Minibinder design against the SCP domain-containing protein from Roseibacillus

Target sequence: MLSLAFLLTSCGTKTVPVARLGASEQSLLTAINQYRKELGKSALEPSADLTDLAHKDALRRVTTGGGYVDHRQETGYERMLTLAGKVQGGEDYGSRLLEHWKKNPVQRAWLEGNYAGVGVGTAAATSGAETGVVLLGGFSGGI

Starting binder: SEEDLSPAELAQAREMERLFKRIYRKLMRQYRKSGGKDKELAKELRLLKKSYAMFMRNGPRGLDLMNDFDVDEDDD

This is the structural model for those sequences.
Amino acid sequence: MLSLAFLLTSCGTKTVPVARLGASEQSLLTAINQYRKELGKSALEPSADLTDLAHKDALRRVTTGGGYVDHRQETGYERMLTLAGKVQGGEDYGSRLLEHWKKNPVQRAWLEGNYAGVGVGTAAATSGAETGVVLLGGFSGGI
Amino acid sequence: SEEDLSPAELAQAREMERLFKRIYRKLMRQYRKSGGKDKELAKELRLLKKSYAMFMRNGPRGLDLMNDFDVDEDDD
């Protein structure tokens, strides 16, 4: 009985409770999932692996000025899409980034896609601006 | 890191090209229906064309280049 119960609890993508995310990360995920709800799409659940990578990516963008990184090598996902941006921290952090991405028709279409998981991560510069990164992971076409 | 595309990278690139074309047809239909006068659709079409050109020039790196702007930039 123990091995079956253990397999059921350890069989896949590990999620992160939203309350364990930082304030800006919660704001960002909430904004994205509210938009998806308005469109009749399922909410994206943050995975531990993608969230760790999104945080690393955000920190890298702040410290080194960016550059493309193919995160698929660090995960089992066949497809990986990255949304990123920078805005001052604050209560409306997530909605400000979301509204910007919605203005780009490609990034807007990505927000509506089907994914197996999401990662959210933020990093602050000394100026107080926060770089946010969203990683969207999937296995086949879903956009 | 290699510049050659793996089969998975090639499949993603083809999916992106189909996505660009689908969005273009939708926006262009809406723009023509407005008589070519909808300024926001015109702006979206210009941004789509820029994004497509960046993708075609840079491959997967071009997808991340769509992230290279400051959200606080004014839109006059």
């Amino acid at each position: 009985m123990l091995s079956l119960a253990f397999l059921l609890t350890s069989c896949g993508t590990k999620t992160v409770p939203v309350a364990r995310l930082g304030a800006s990360e919660q704001s960002l995920l909430t904004a994205i999932n509210q938009y998806r709800k308005e469109l009749g799409k399922s909410a994206l659940e943050p995975s531990a692996d993608l969230t760790d990578l999104a945080h690393k990516d955000a920190l890298r963008r702040v410290t080194t000025g960016g550059g493309y990184v193919d995160h698929r090598q660090e995960t089992g996902y066949e497809r990986m899409l990255t949304l990123a941006g920078k805005v001052q921290g604050g209560e409306d952090y997530g909605s400000r980034l979301l509204e910007h991405w919605k203005k780009n028709p490609v990034q807007r279409a990505w927000l509506e896609g089907n994914y197996a998981g999401v990662g959210v991560g933020t990093a602050a510069a000394t100026s107080g601006a926060e770089t946010g990164v969203v990683l969207l992971g999937g296995f086949s076409g879903g956009i | 890191s290699e510049e050659d595309l793996s089969p998975a990278e090639l499949a993603q690139a083809r999916e992106m090209e189909r996505l660009f074309k689908r969005i273009y047809r939708k926006l262009m239909r809406q723009y023509r229906k407005s008589g070519g006068k909808d300024k926001e659709l015109a702006k979206e079409l210009r941004l789509l064309k820029k994004s497509y050109a960046m993708f075609m020039r840079n491959g997967p790196r071009g997808l991340d280049l769509m992230n290279d702007f400051d959200v606080d930039e004014d839109d006059d």

Binding was never measured, and every structure and outcome described here is a computed prediction.

Round 1 applied F20W+M66T+D70Y to the starting binder, the first parent. The short version: much worse predicted binding. Binder Phe20 and Met66 had both rested on target Val106, with Met66 also reaching Trp110, while binder Asp70 only grazed target Lys86. The variant could not be placed reliably. Disturbed nonpolar packing was a plausible cause, but no swap could be singled out.

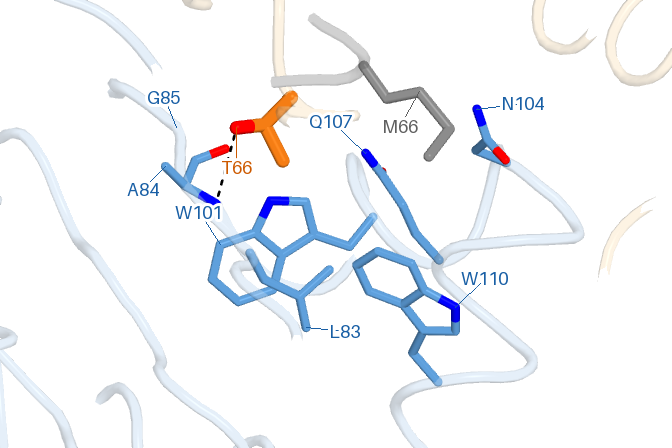
M66T, with the old side chain gray, the new one orange, and target residues including Gln107 and Trp110 blue. Here and below, any dashes link polar atoms that lie close in one sampled model; the text goes by what most predictions agree on, which may be fewer bonds.

In round 2, E44W left the predicted hold on the target far looser. Binder Glu44 had lain against target Pro105 and formed a salt bridge with Arg108. Tryptophan cannot make that ion pair and may have been too bulky, though no dependable complex emerged to show it.

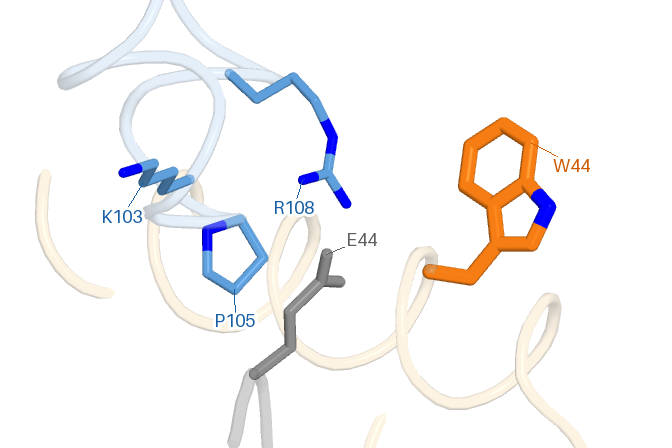
E44W laid onto the parent's pose, near target Lys103, Pro105 and Arg108.

Following K49R+P60L+R61K in round 3, predicted binding was enhanced, and this variant became the parent. Binder positions 60 and 61, in helix 3, touched target Tyr68 both before and after, while position 49 in helix 2 made no lasting contact. The contacts did not explain the gain.

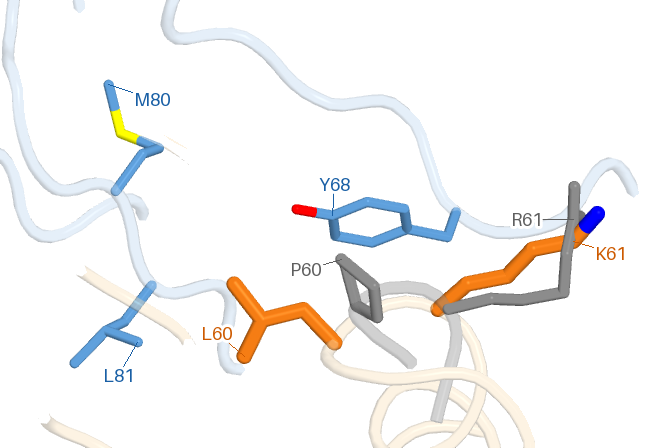
P60L+R61K beside target Tyr68, Met80 and Leu81.

In round 4, E44Q was predicted to improve binding, and the swap was carried forward. Binder Gln44 still sat against target Pro105 and exchanged the salt bridge to Arg108 for a hydrogen bond. Elsewhere, binder Asp72 gained a salt bridge with target Lys103, and binder Leu47 left target Asn104. A neutral polar group with glutamate's reach apparently suited this site.

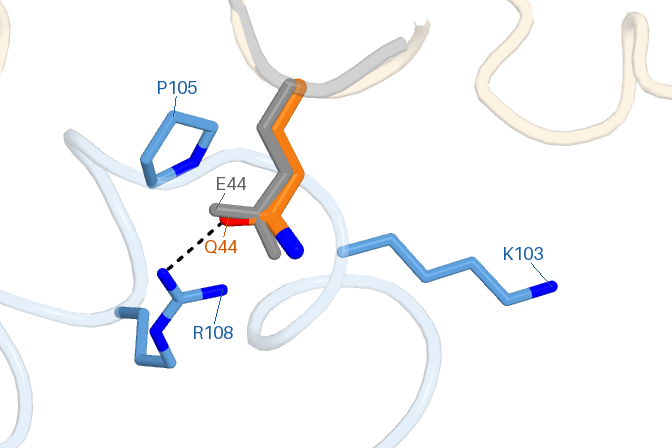
E44Q with target Lys103, Pro105 and Arg108.

The short version for round 5, Q12S+M66H+N67D: worse expected binding. Binder Gln12 had hydrogen-bonded to target Arg72 and the Met80 backbone, and binder Asn67 to target Gln107 and the backbone of Thr82 and Ala84. Those bonds vanished, binder His66 lost methionine's packing, and the binder shifted. Any of these losses could have mattered.

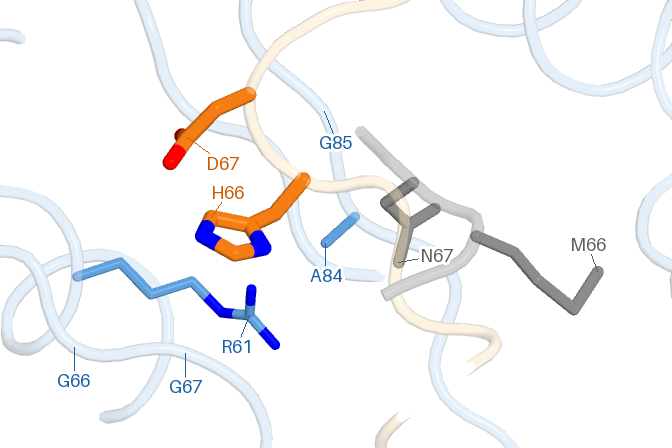
M66H+N67D near target Arg61, Ala84 and Gly85, with the parent laid onto the new pose.

In round 6, L19I+R22Y+Q44L left the modelled grip much looser. Binder Ile19 lost target Ile143 and only brushed Ala109. Binder Tyr22 dropped arginine's hydrogen bond to the target's Ile143 backbone, and binder Leu44 had no polar group for target Arg108. With all these sites weakened together, the blame could not be divided.

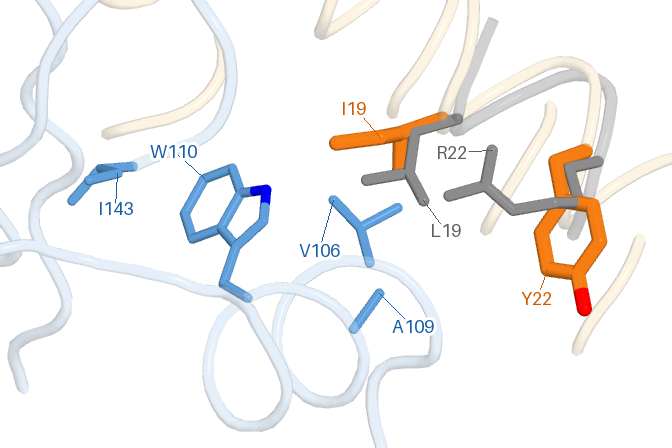
L19I+R22Y near target Ala109, Trp110 and Ile143.

After M16K+L19F+M66L in round 7, computed binding was reduced. Binder position 16 moved from target Leu81 and Trp110 to Ile143, and binder Leu66 kept only glancing contacts as the pose changed. Binder Phe19 added target Val106 and Trp110. Putting a charge into a nonpolar patch may have outweighed that extra packing, although the lysine was not tested alone.

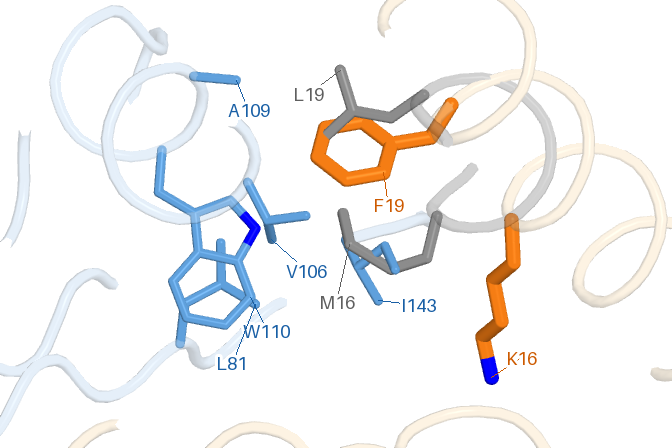
M16K+L19F among target Leu81, Val106, Trp110 and Ile143.

The prediction in round 8 was that N67L would probably compromise binding. Binder Leu67 still lay against target Ala84 and Gln107, but the hydrogen bonds to Gln107 and the strand backbone were gone. Leucine is close to asparagine in size, so the amide, which both donates and accepts hydrogen bonds, seemed to be what counted.

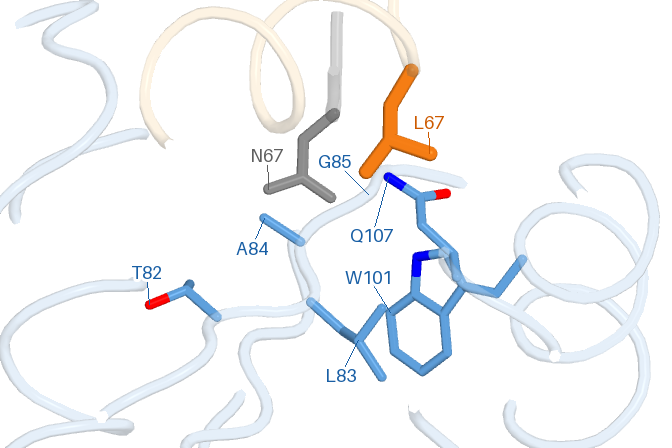
N67L beside target Thr82, Leu83, Ala84 and Gln107.

For L48F in round 9, the short version was about the same predicted binding, and the parent stayed. Binder Leu48 in helix 2 had skimmed target Pro105 and Val106, whereas phenylalanine settled onto Val106. There seemed to be room for a ring but little reward.

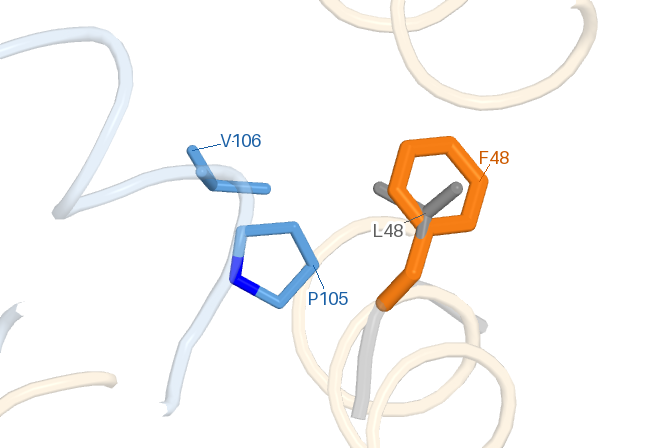
L48F next to target Pro105 and Val106.

In round 10, E15D loosened the predicted hold. Binder Asp15 in helix 1 kept the salt bridge to target Arg79 but lost the packing and backbone hydrogen bond at Ile143. Being one carbon shorter, aspartate probably could not serve both partners.

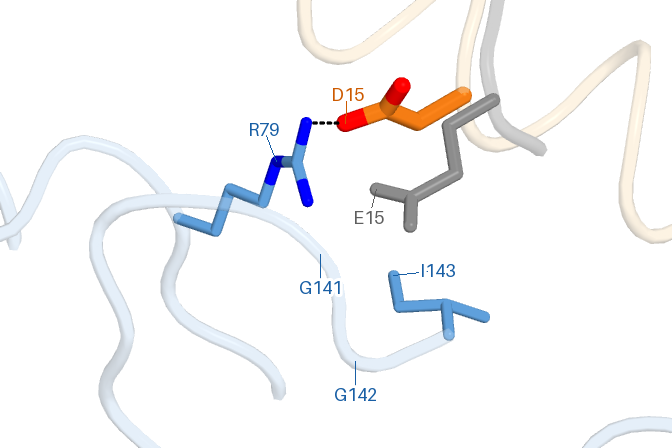
E15D with target Arg79, Gly142 and Ile143.

Following F20Y+M66T+N67E in round 11, predicted binding was sharply reduced. Binder Tyr20 stayed on target Val106, but the binder moved, and its Thr66 met target Arg61 and Ala84 instead of Val106, Gln107 and Trp110. Binder Glu67 made none of asparagine's hydrogen bonds. The contacts pointed toward helix 3 without isolating a swap.

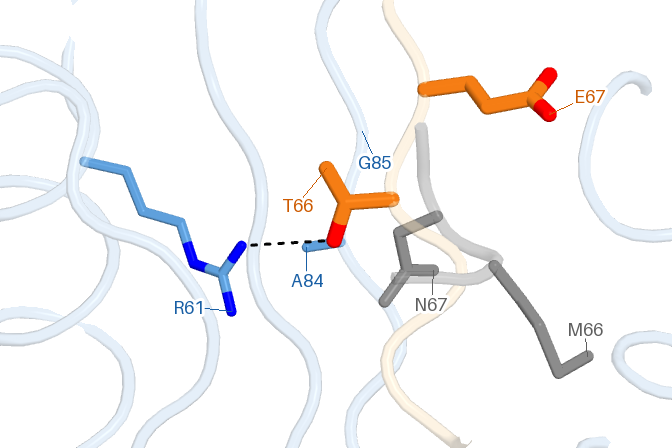
M66T+N67E near target Arg61, Ala84 and Gly85, with the parent laid onto the new pose.

In round 12, Q12R+R22Q+L63A was predicted to compromise binding severely. No trustworthy placement was found, so the new contacts were unknown. Binder Arg12 might have been repelled by target Arg72 and Arg79, binder Gln22 might have fallen short of target Ile143, and binder Ala63 lacked the bulk that had covered target Trp110.

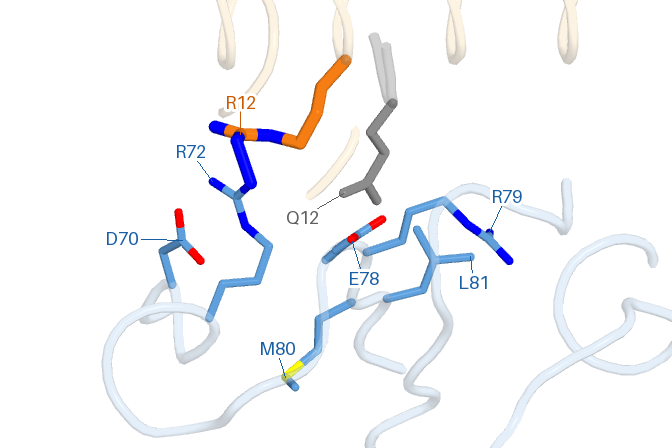
Q12R among target Arg72, Glu78, Arg79 and Met80.

The short version for round 13, A8H+E15R+V71K: binding was predicted to be worse. Binder His8 gained hydrogen bonds to target Arg72 and the Glu78 backbone. However, binder Arg15 faced target Arg79 with a like charge, and Lys71 in the binder's loop lost valine's packing on target His100 and Lys103. The repulsion and lost packing plausibly outweighed the new bonds.

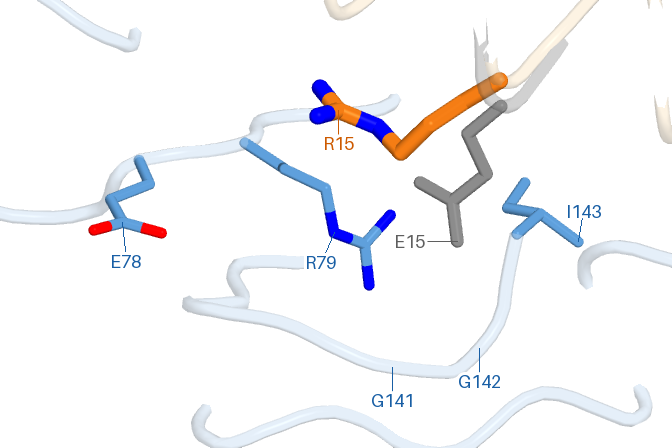
E15R near target Glu78, Arg79 and Ile143.

In round 14, M16W left the expected hold looser than the parent's. Binder Trp16 touched target Leu81 and Trp110, as methionine had. Nearby, binder Glu9 lost its salt bridge to target Arg72, and binder Gln12 its packing on target Arg79, suggesting that the rigid ring nudged helix 1 out of place.

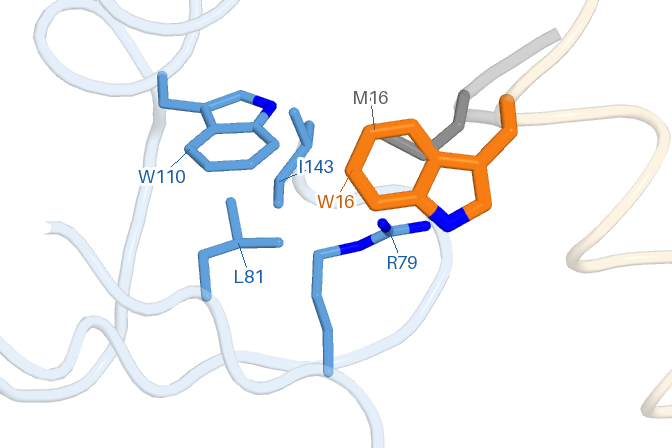
M16W with target Arg79, Leu81 and Trp110.

Following L19W in round 15, modelled binding was greatly reduced. Binder Trp19 kept target Ala109 and Ile143 and added Trp110, yet binder Arg22 lost its bond to target Ile143, and binder Met66 came off target Val106. The larger side chain seemed to gain contact at its neighbors' expense.

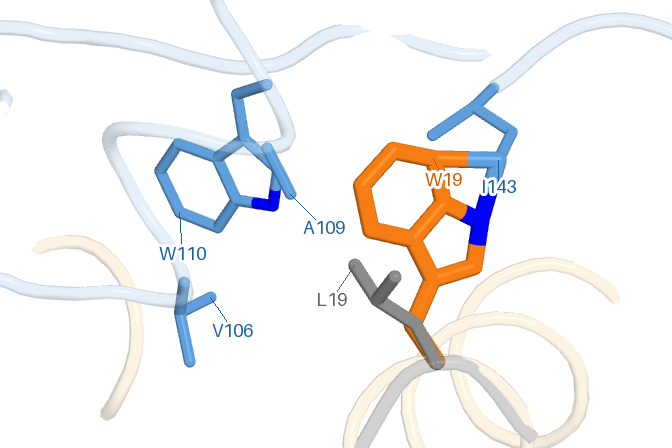
L19W among target Val106, Ala109, Trp110 and Ile143.

The prediction in round 16 was that M66E would probably impair binding. Binder Glu66 left target Val106, Gln107 and Trp110 for a salt bridge with Arg61. The binder shifted, and its Asn67 lost contact with target Thr82 and Leu83. The new ion pair apparently did not repay the lost fit.

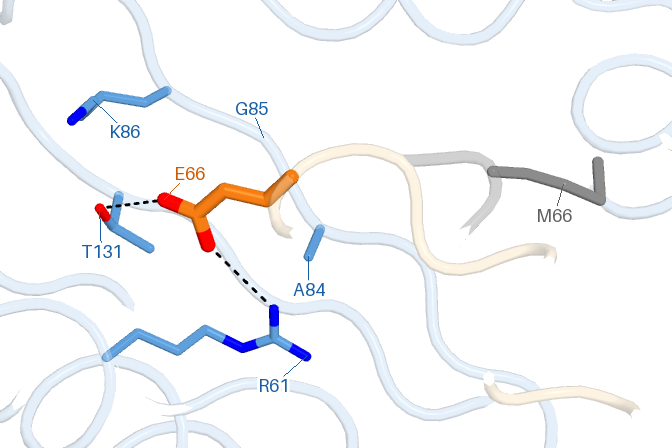
M66E near target Arg61, Ala84 and Lys86, with the parent laid onto the new pose.

For M66L in round 17, the short version was little or no change in computed binding, so the parent was retained. Binder Leu66 packed only against target Gln107, while gains elsewhere, such as binder Leu60 on target Tyr68 and Leu81, may have offset the losses. This tolerance suggested that the setback in round 7 came from the other swaps or their combination.

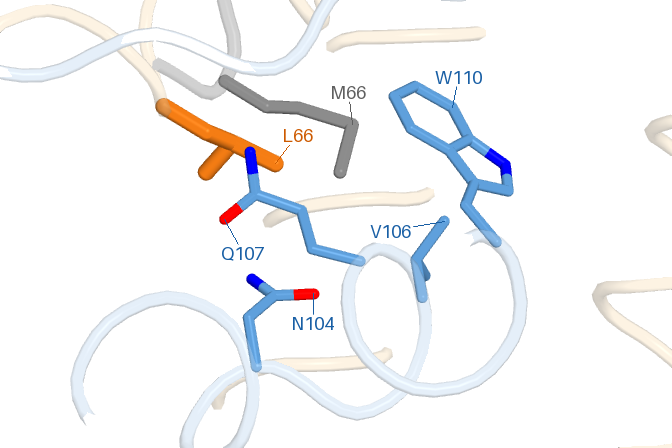
M66L beside target Asn104, Val106, Gln107 and Trp110.

In round 18, A8S+Q44S+N67F left the predicted hold far looser. Binder Ser8 added hydrogen bonds to target Arg72 and the Glu78 backbone, but binder Ser44 no longer reached target Arg108. Binder Phe67 lay along the target's strand without hydrogen-bonding to it. That echoed N67L, although this round could not separate the swaps.

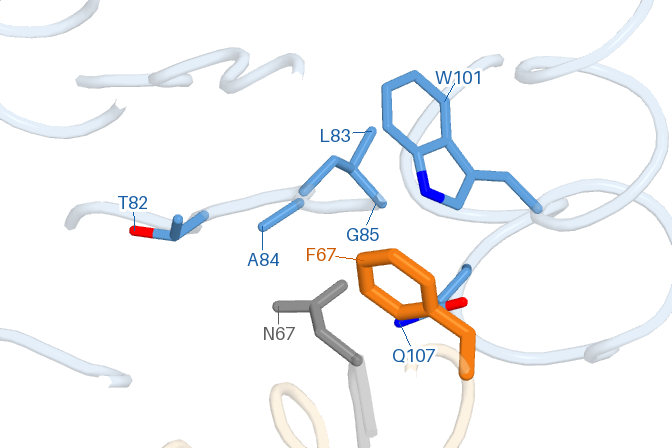
N67F with target Thr82, Leu83, Ala84 and Gln107.

The best design was the one from round 4, carrying E44Q+K49R+P60L+R61K. It had a confidently modelled interface and was predicted to bind far better than the starting binder.

Final binder: SEEDLSPAELAQAREMERLFKRIYRKLMRQYRKSGGKDKELAKQLRLLRKSYAMFMRNGLKGLDLMNDFDVDEDDD

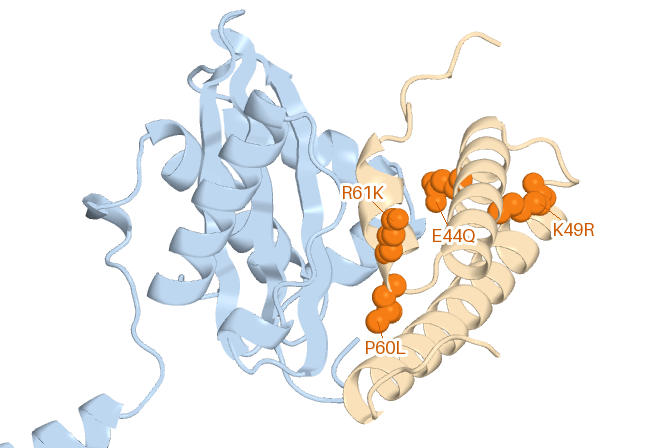
The whole final complex, with the target pale blue, the binder pale orange, and side chains that differ from the start as orange spheres.

Overall, the predictions favored moderately sized nonpolar side chains over the target surface formed by Leu81, Pro105, Val106, Ala109, Trp110 and Ile143. Binder Met16, Leu19, Phe20, Ile23, Leu27, Leu63 and Met66 covered it, with leucine tolerated at 66. Around that patch they favored polar groups of suitable length: binder Gln44 for target Arg108, binder Glu15 for target Arg79 and Ile143, and binder Asn67 for the target's strand backbone and Gln107. Binder Glu9, Gln12, Arg22, Asp64 and Asp72 supplied further polar contacts but were never changed alone, and K49R+P60L+R61K was supported only as a set. On the binder, the predictions argued against tryptophan at 16, 19 or 44, a shorter acid or probably a positive charge at 15, a negative charge at 66, and giving up the amide at 67.